# Substitutions in a nanobody against a bacterial aspartyl protease

The target is a bacterial aspartyl protease, or possibly one domain of it. The site combines largely hydrophobic side chains on strands with loops bearing polar and charged groups.

Target sequence: MGLTFVSITISNPADPDKKTTVDCLIDSGAVYSVIPKRILNNLKIKPEETRQFTLANGEKMKRAVGIARFQMNGKKGGTPVVFGEKKDSDLLGATALEAMGMTFNPLTRELLPLLMIIG

Starting nanobody sequence: EVQLVESGGGVVQPGGSLRLSCAASGFTSSNYIDYWYRQAAGIERELIATITSDGSTAYVDSVKGRFTISRDNSENTMYLQMNSLRAEDTGLYYCARRYSSELGYLYWGQGTLVTVSS

Structure prediction before any mutation:
Amino acid sequence: MGLTFVSITISNPADPDKKTTVDCLIDSGAVYSVIPKRILNNLKIKPEETRQFTLANGEKMKRAVGIARFQMNGKKGGTPVVFGEKKDSDLLGATALEAMGMTFNPLTRELLPLLMIIG
Amino acid sequence: EVQLVESGGGVVQPGGSLRLSCAASGFTSSNYIDYWYRQAAGIERELIATITSDGSTAYVDSVKGRFTISRDNSENTMYLQMNSLRAEDTGLYYCARRYSSELGYLYWGQGTLVTVSS
Repeated sequence: MGLTFVSITISNPADPDKKTTVDCLIDSGAVYSVIPKRILNNLKIKPEETRQFTLANGEKMKRAVGIARFQMNGKKGGTPVVFGEKKDSDLLGATALEAMGMTFNPLTRELLPLLMIIG
Repeated sequence: EVQLVESGGGVVQPGGSLRLSCAASGFTSSNYIDYWYRQAAGIERELIATITSDGSTAYVDSVKGRFTISRDNSENTMYLQMNSLRAEDTGLYYCARRYSSELGYLYWGQGTLVTVSS
């Protein structure tokens, strides 16, 4: 069994009746979720800041960041989301899972409630 | 300079098989995720398979059981074995690579054409 794809419902916190379902790869290495900017713009989610990254070849890259409401399996939460460019990967990151009260175990590929962690 | 080069595309009958290759060069990190995407005419590119540098794989349902992604790290080459091909598998196939720390940014190849026709 490989990496996990999930269907996630995304909405604008300011207008929760407007929502879209997106298929995403859960990526335990990603902090923030990356959703196509076309989808976020259609939901009227506004960029609130810009993040800058240095690529492997030394070039600088910028991406807009806003706030989206994520919903999956009856769980929901609001978290920062990266406005993905057309050729970027669509990712469900750790902050979105935690906002929905969940975590991902990459060894078992299971989504678990955060309250189920013993330690 | 980083580069990804696909090869192995061609014309094949329904039910047939093809093996695509993606040769990578110029990348300096060992912590990456490799992808195969495909694009049919008039449709957005769709992700079909992934493999991490440590060999973990994932597939979309439409190719699960028919396609196998693999990698030969000694040759820095990724493969897509495509079996039981169908007409809807026709399209331009791209490999792509992402460093895990780079917020979804993909380095892309130029694509190789697969045509499944009777």

Residues are numbered sequentially along each chain, without an antibody numbering scheme. At the start, the binder's third complementarity-determining region (CDR3) reaches target Asp27, the patch around Phe53, Leu55 and Met61, and the loop containing Ser89. CDR2 rests on target Leu3 and Phe5, and CDR1 touches target Leu25.

All structures and binding changes here are computed by a model rather than measured. Each candidate is compared with the parent sequence, meaning the best design up to that point.

## Leucine 103 to tryptophan

What happens when CDR3 takes the substitution leucine 103 to tryptophan?

The candidate scores below the parent sequence. Binder Leu103 lies against target Tyr32 and Phe53, whereas the tryptophan version cannot be placed reliably. Aromatic neighbours can welcome another ring, but this one may be too bulky for the space.

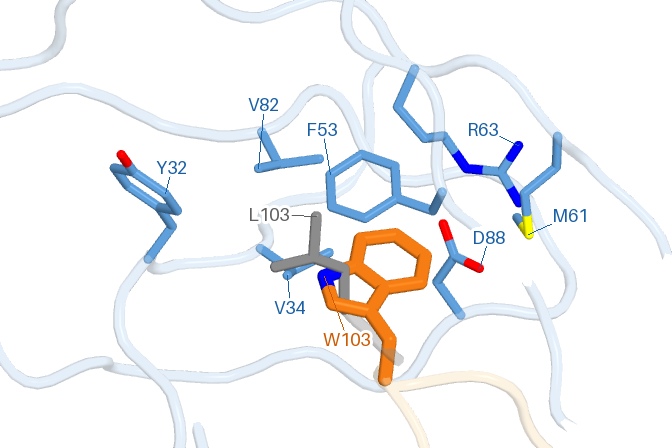
Leucine 103 to tryptophan, with the old side chain in gray, the new one in orange, and target residues including Tyr32, Phe53 and Met61 in blue. Only one of the repeated predictions is pictured each time, with dashes for its possible hydrogen bonds; a bond that most other predictions lack is treated as absent in the text.

## Leucine 106 to isoleucine

How does changing binder leucine 106 to isoleucine, its isomer, affect the prediction?

Computed binding goes down. Leu106 in CDR3 rests against target Asp88 and Ser89, and the new complex is too uncertain to interpret. Branching closer to the backbone may fit this target loop less well.

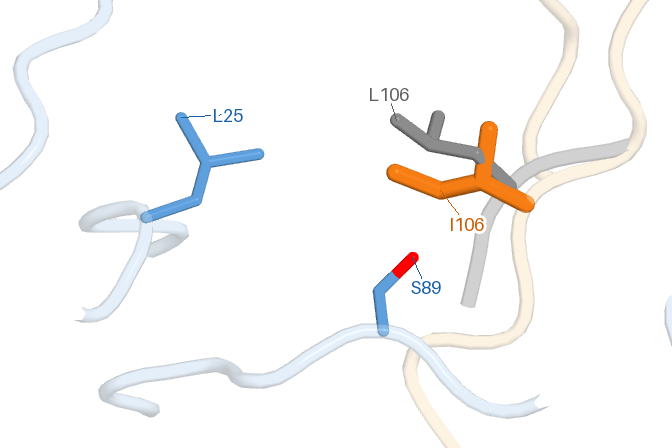
Leucine 106 to isoleucine with target Leu25 and Ser89, the old binder overlaid on the new pose.

## Threonine 50 to aspartate and leucine 103 to tryptophan

What comes of pairing threonine 50 to aspartate in CDR2 with leucine 103 to tryptophan?

The pair scores below the parent sequence. Binder Thr50 only grazes target Leu3 and Leu25, while binder Leu103 meets target Tyr32 and Phe53. No dependable arrangement emerges for the replacements. A charge beside leucines could be costly, but the tryptophan already lowers the score alone, so the aspartate's effect is unknown.

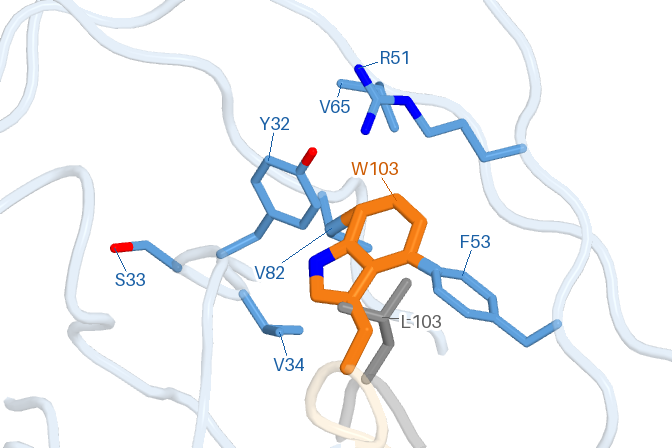
Leucine 103 to tryptophan, with target residues including Tyr32, Val34 and Phe53.

## Tyrosine 105 to serine

How does the binder fare on changing tyrosine 105 to serine?

Its computed binding goes down. The ring of Tyr105 in CDR3 covers target Leu55 and Met61. The model cannot settle on a placement with serine, which is probably too small and polar to cover that hydrophobic surface.

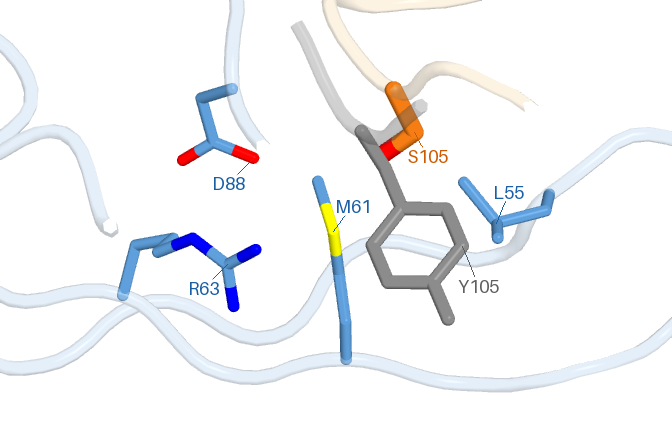
Tyrosine 105 to serine, with target Leu55, Met61, Arg63 and Asp88.

## Tyrosine 59 to phenylalanine and tyrosine 105 to asparagine

Where does a candidate with tyrosine 59 to phenylalanine and tyrosine 105 to asparagine rank?

It scores below the parent sequence. Binder Tyr59 in CDR2 merely brushes target Phe5, whereas binder Tyr105 lies on target Leu55 and Met61. The new contacts are uncertain. A cost for losing the ring at 105 would agree with the serine result, although neither substitution is tested alone.

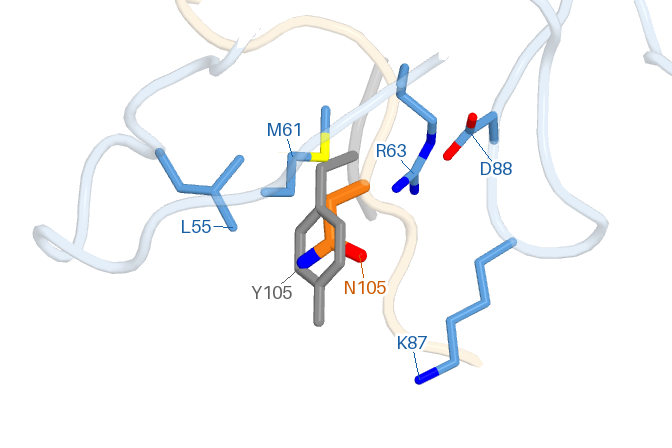
Tyrosine 105 to asparagine, with target residues including Leu55 and Met61.

## Arginine 98 to tryptophan

What follows from changing arginine 98 to tryptophan in CDR3?

Computed binding goes down, and the starting design remains the parent sequence. Binder Arg98 forms a salt bridge with target Asp27 and leans on target Leu91. Tryptophan, whose placement is unresolved, offers hydrophobic surface but no positive charge, so the missing salt bridge is a likely cause.

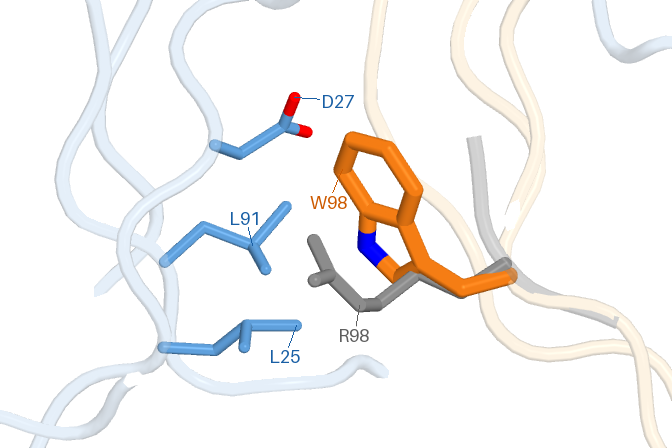
Arginine 98 to tryptophan with target Leu25, Asp27 and Leu91, the old binder overlaid on the new pose.

## Glutamate 102 to aspartate

What is the effect of shortening binder glutamate 102 to aspartate?

Computed binding goes up, and this candidate becomes the parent sequence. Glu102 in CDR3 touches target Leu55 and hydrogen bonds to the backbone of target Ala56. Asp102 keeps both interactions and also nestles against Ala56. Nearby, binder Leu103 gains contact with target Met61, and binder Tyr107 gains a hydrogen bond to target Asn57. The shorter side chain may let CDR3 sit closer.

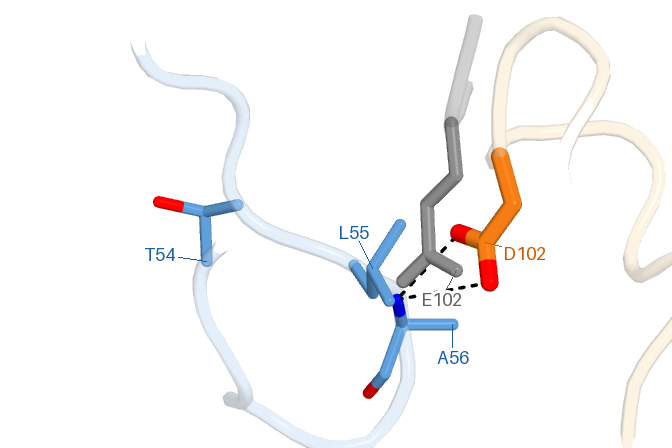
Glutamate 102 to aspartate, with target Thr54, Leu55 and Ala56.

## Glycine 104 to leucine

With Asp102 in place, what does glycine 104 to leucine do?

The candidate scores far below the parent sequence. The backbone of binder Gly104 hydrogen bonds to that of target Ser89, and with leucine no trustworthy complex is predicted. Such a close approach may leave no room for a side chain, or may require backbone angles that suit glycine.

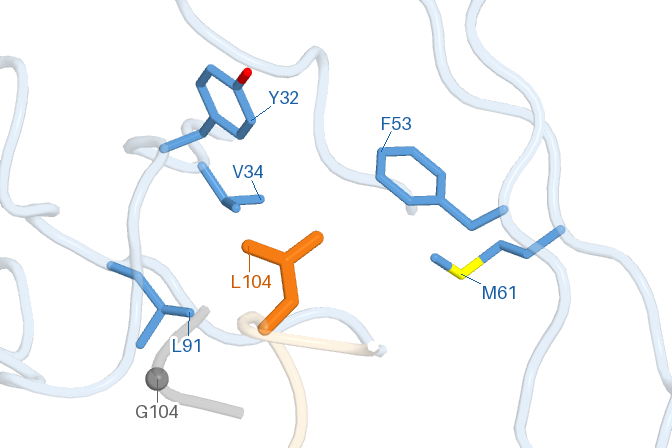
Glycine 104 to leucine with target residues including Phe53 and Leu91, the old binder overlaid on the new pose.

## Leucine 103 to proline

How does the design respond to leucine 103 to proline?

It scores above the parent sequence, and proline is carried forward. In the parent, binder Leu103 contacts target Val34, Phe53, Met61 and Val82. Pro103 keeps only Phe53 and Met61, and binder Asp102 loses its packing against target Ala56. Contacts alone therefore do not explain the gain. Proline restricts the backbone and may hold CDR3 in a suitable shape.

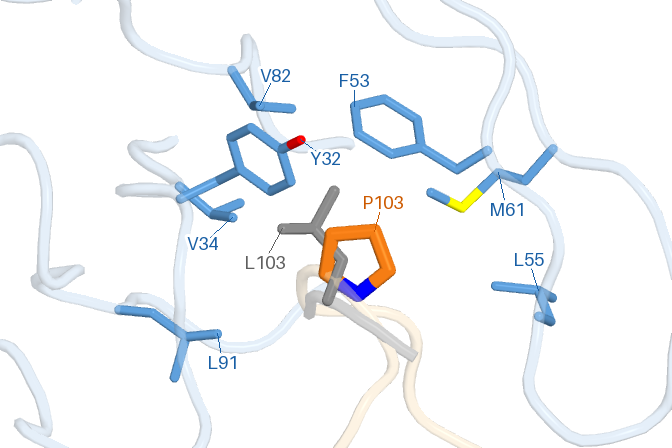
Leucine 103 to proline, with target residues including Val34, Phe53, Met61 and Val82.

## Serine 101 to aspartate

What happens when serine 101 to aspartate adds a negative charge to CDR3?

Computed binding goes down. Binder Ser101 skims target Ala56, and Asp101 makes similarly faint contact with target Gly29. Farther away, binder Asp54 and Thr57 lose hydrogen bonds to target Met1 and Arg109, respectively. The cost may come from this disturbance of CDR2.

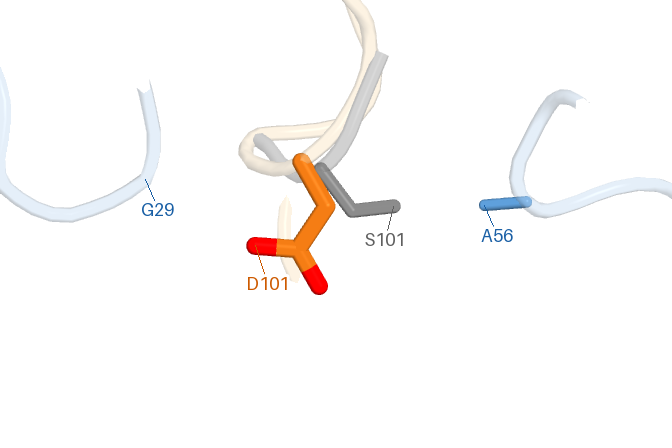
Serine 101 to aspartate, with target Gly29 and Ala56.

## Aspartate 54 to glycine

What does removing a CDR2 side chain, through aspartate 54 to glycine, do?

The candidate scores about level with the parent sequence, which is retained. Binder Asp54 hydrogen bonds to the backbone of target Met1, while glycine makes no consistent contact. A bond to a chain end, which is often mobile, may be worth little.

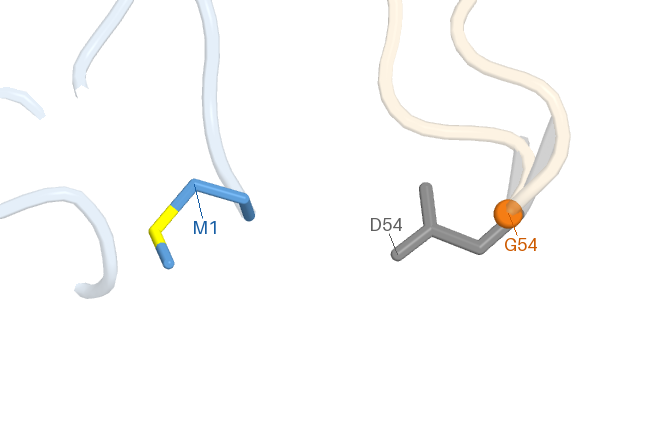
Aspartate 54 to glycine, with target Met1.

## Serine 56 to arginine

How does serine 56 to arginine, also in CDR2, compare?

It scores below the parent sequence. Binder Ser56 hydrogen bonds to target Arg109. Arg56 instead lies against target Met1 and bonds to its backbone, while binder Asp54 loses its own bond there. This seems a poor trade, and a positive charge may be unwelcome near target Arg109.

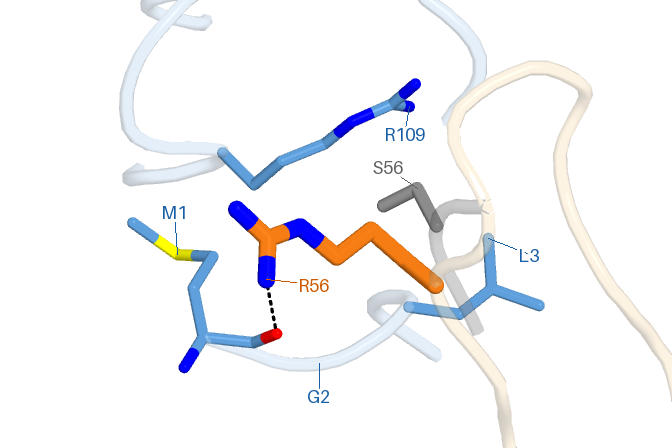
Serine 56 to arginine, with target Met1, Gly2, Leu3 and Arg109.

## Arginine 98 to isoleucine and proline 103 to methionine

What results from combining arginine 98 to isoleucine with proline 103 to methionine?

Computed binding goes down sharply. In the parent sequence, binder Arg98 pairs with target Asp27 and touches Leu91, while binder Pro103 sits on target Phe53 and Met61. The candidate has no reliable placement. It gives up both a charge and a backbone restraint, and their shares of the loss cannot be separated.

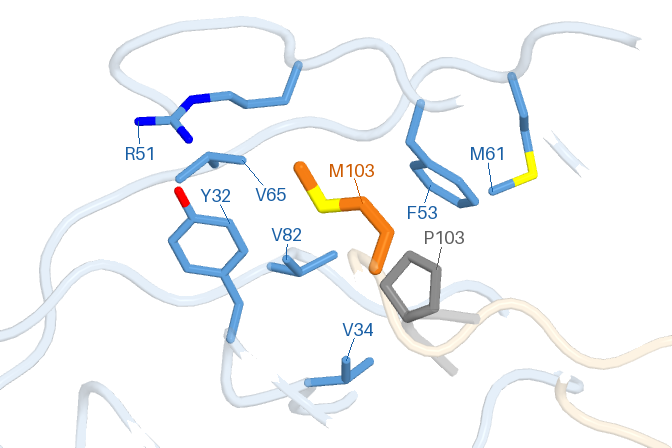
Proline 103 to methionine, with target residues including Val34, Phe53 and Met61.

## Isoleucine 33 to alanine and alanine 58 to valine

How do isoleucine 33 to alanine in CDR1 and alanine 58 to valine in CDR2 fare together?

Computed binding goes up, and both enter the parent sequence. Binder Ile33 contacts target Met1 and Leu3, whereas Ala33 only brushes target Leu25 and Asp27. Binder position 58 keeps target Phe5 and exchanges Leu3 for Thr4.

Binder Thr28, Thr50 and Asp54 gain contacts with target Asn57, Leu25 and Arg109, respectively. Meanwhile, binder Glu44 loses its salt bridge to target Arg38, and binder Thr52 and Asp54 let go of target Leu3 and Met1. The interface appears to resettle more favorably, but neither substitution can take sole credit.

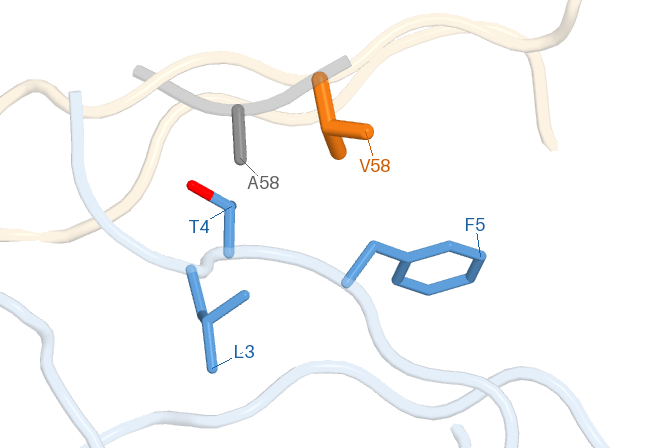
Alanine 58 to valine, with target Leu3, Thr4 and Phe5.

## Threonine 50 to alanine and glycine 104 to glutamate

Where do threonine 50 to alanine and glycine 104 to glutamate leave the binder?

The candidate scores far below the parent sequence. Binder Thr50 now rests on target Leu25, and binder Gly104 makes its backbone bond to target Ser89. The replacements leave the complex poorly defined. The earlier leucine result makes losing glycine the likelier cause, though alanine may contribute.

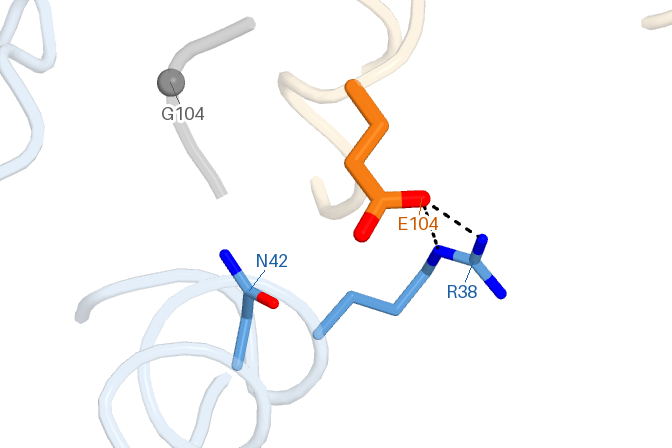
Glycine 104 to glutamate with target Arg38 and Asn42, the old binder overlaid on the new pose.

## Aspartate 102 to valine

What if the binder changes aspartate 102 to valine?

Computed binding goes down steeply. Asp102 touches target Leu55 and hydrogen bonds to the backbone of target Ala56, whereas Val102 meets target Met61 as the binder shifts. Binder Thr52 and Ser53 gain contacts around target Asp27, but binder Thr28, Tyr35 and Asp54 lose their packing against target Asn57, Leu25 and Arg109. Unlike either acidic side chain, valine's cannot hydrogen bond, which suggests that the bond to Ala56 helps align the interface.

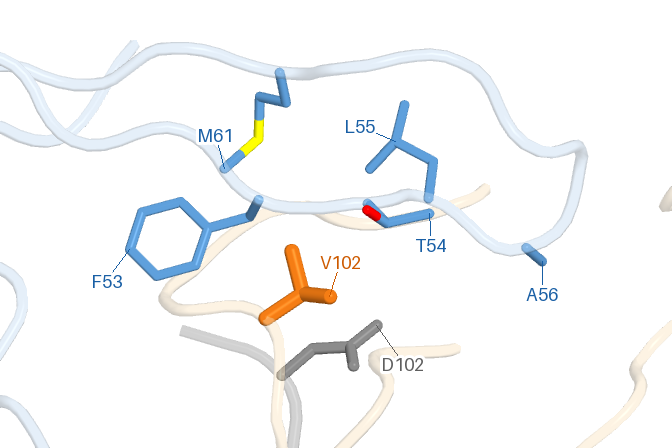
Aspartate 102 to valine, with target residues including Leu55, Ala56 and Met61.

## Serine 56 to lysine and glycine 104 to tyrosine

How does a candidate with serine 56 to lysine and glycine 104 to tyrosine score?

It falls far below the parent sequence. Binder Ser56 now hydrogen bonds to target Thr4 and touches target Arg109, while binder Gly104 bonds to target Ser89. Where the altered binder sits is unclear. Both substitutions resemble earlier unfavorable ones, a positive charge at 56 and a side chain at 104, so both may contribute.

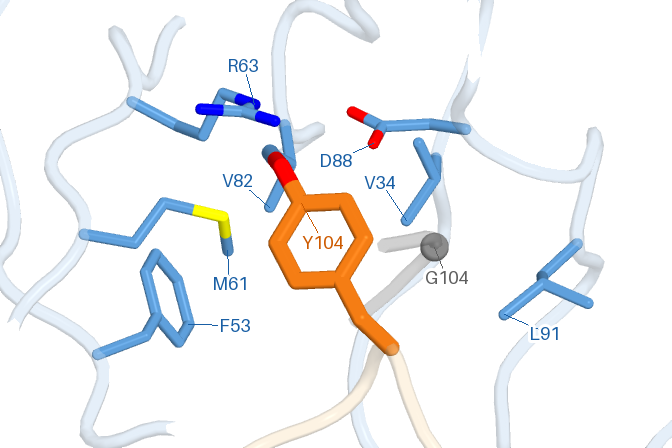
Glycine 104 to tyrosine, with target residues including Phe53, Met61 and Leu91.

## Threonine 52 to serine and valine 58 to alanine

What is the effect of trimming threonine 52 to serine and valine 58 to alanine in CDR2?

Computed binding goes down by a wide margin. Binder Thr52 lightly touches target Thr4, Leu25 and Arg109, while Ser52 settles on target Leu3. Binder Ala58 keeps target Phe5 but loses Thr4. Binder Tyr35 and Ser56 lose hydrogen bonds to target Ser89 and Thr4, and binder Thr28 leaves target Asn57, although binder Gly104 gains a bond to Ser89. This fits a useful role for Val58 without isolating it.

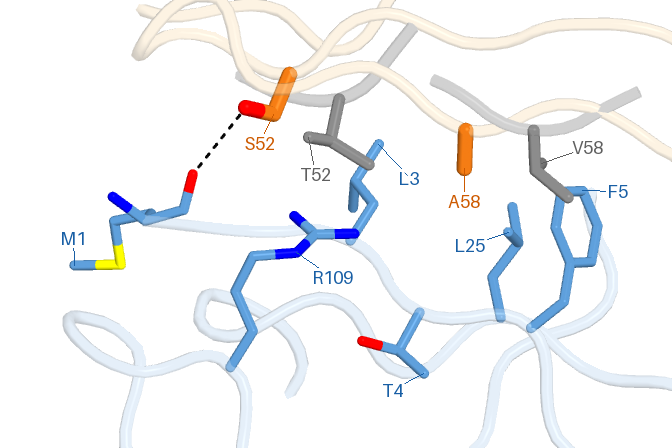
Valine 58 to alanine and threonine 52 to serine, with target residues including Leu3, Thr4, Phe5 and Leu25.

## The resulting design

The best design overall combines isoleucine 33 to alanine, alanine 58 to valine, glutamate 102 to aspartate and leucine 103 to proline. It scores far above the start, and its interface is predicted with confidence.

Final nanobody sequence: EVQLVESGGGVVQPGGSLRLSCAASGFTSSNYADYWYRQAAGIERELIATITSDGSTVYVDSVKGRFTISRDNSENTMYLQMNSLRAEDTGLYYCARRYSSDPGYLYWGQGTLVTVSS

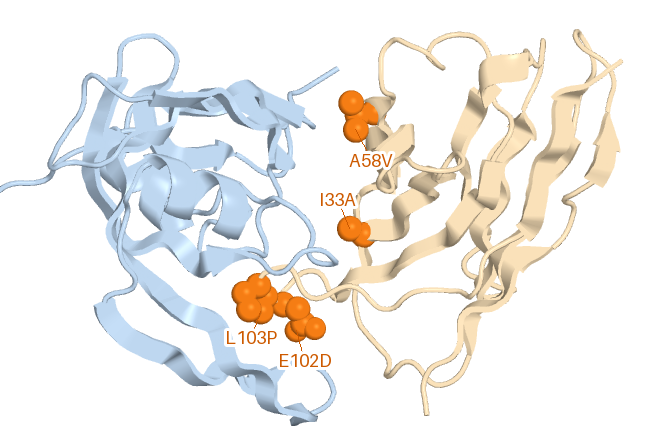
The whole final complex, with the target in pale blue, the binder in pale orange and the side chains that differ from the start as orange spheres.

## What this target wants from a binder

The predictions favor a closely fitted CDR3: a positive Arg98 opposite target Asp27, a short hydrogen bond acceptor, Asp102, at the backbone of target Ala56, and a compact, rigid Pro103 on target Phe53 and Met61. They also favor Gly104 against the backbone of target Ser89, an aromatic Tyr105 over target Leu55 and Met61, and Leu106 beside target Asp88 and Ser89.

Outside CDR3, they favor a small Ala33 together with a hydrophobic Val58, the latter on target Thr4 and Phe5, and a small, polar Ser56 near target Arg109.

The largest predicted losses accompany replacing binder Gly104, placing valine at 102, replacing Arg98 and Pro103 together, or trimming Thr52 and Val58 together. The predictions also argue against tryptophan at binder position 98 or 103, aspartate at 101, a small polar residue at 105, isoleucine at 106 and a long, positively charged side chain at 56.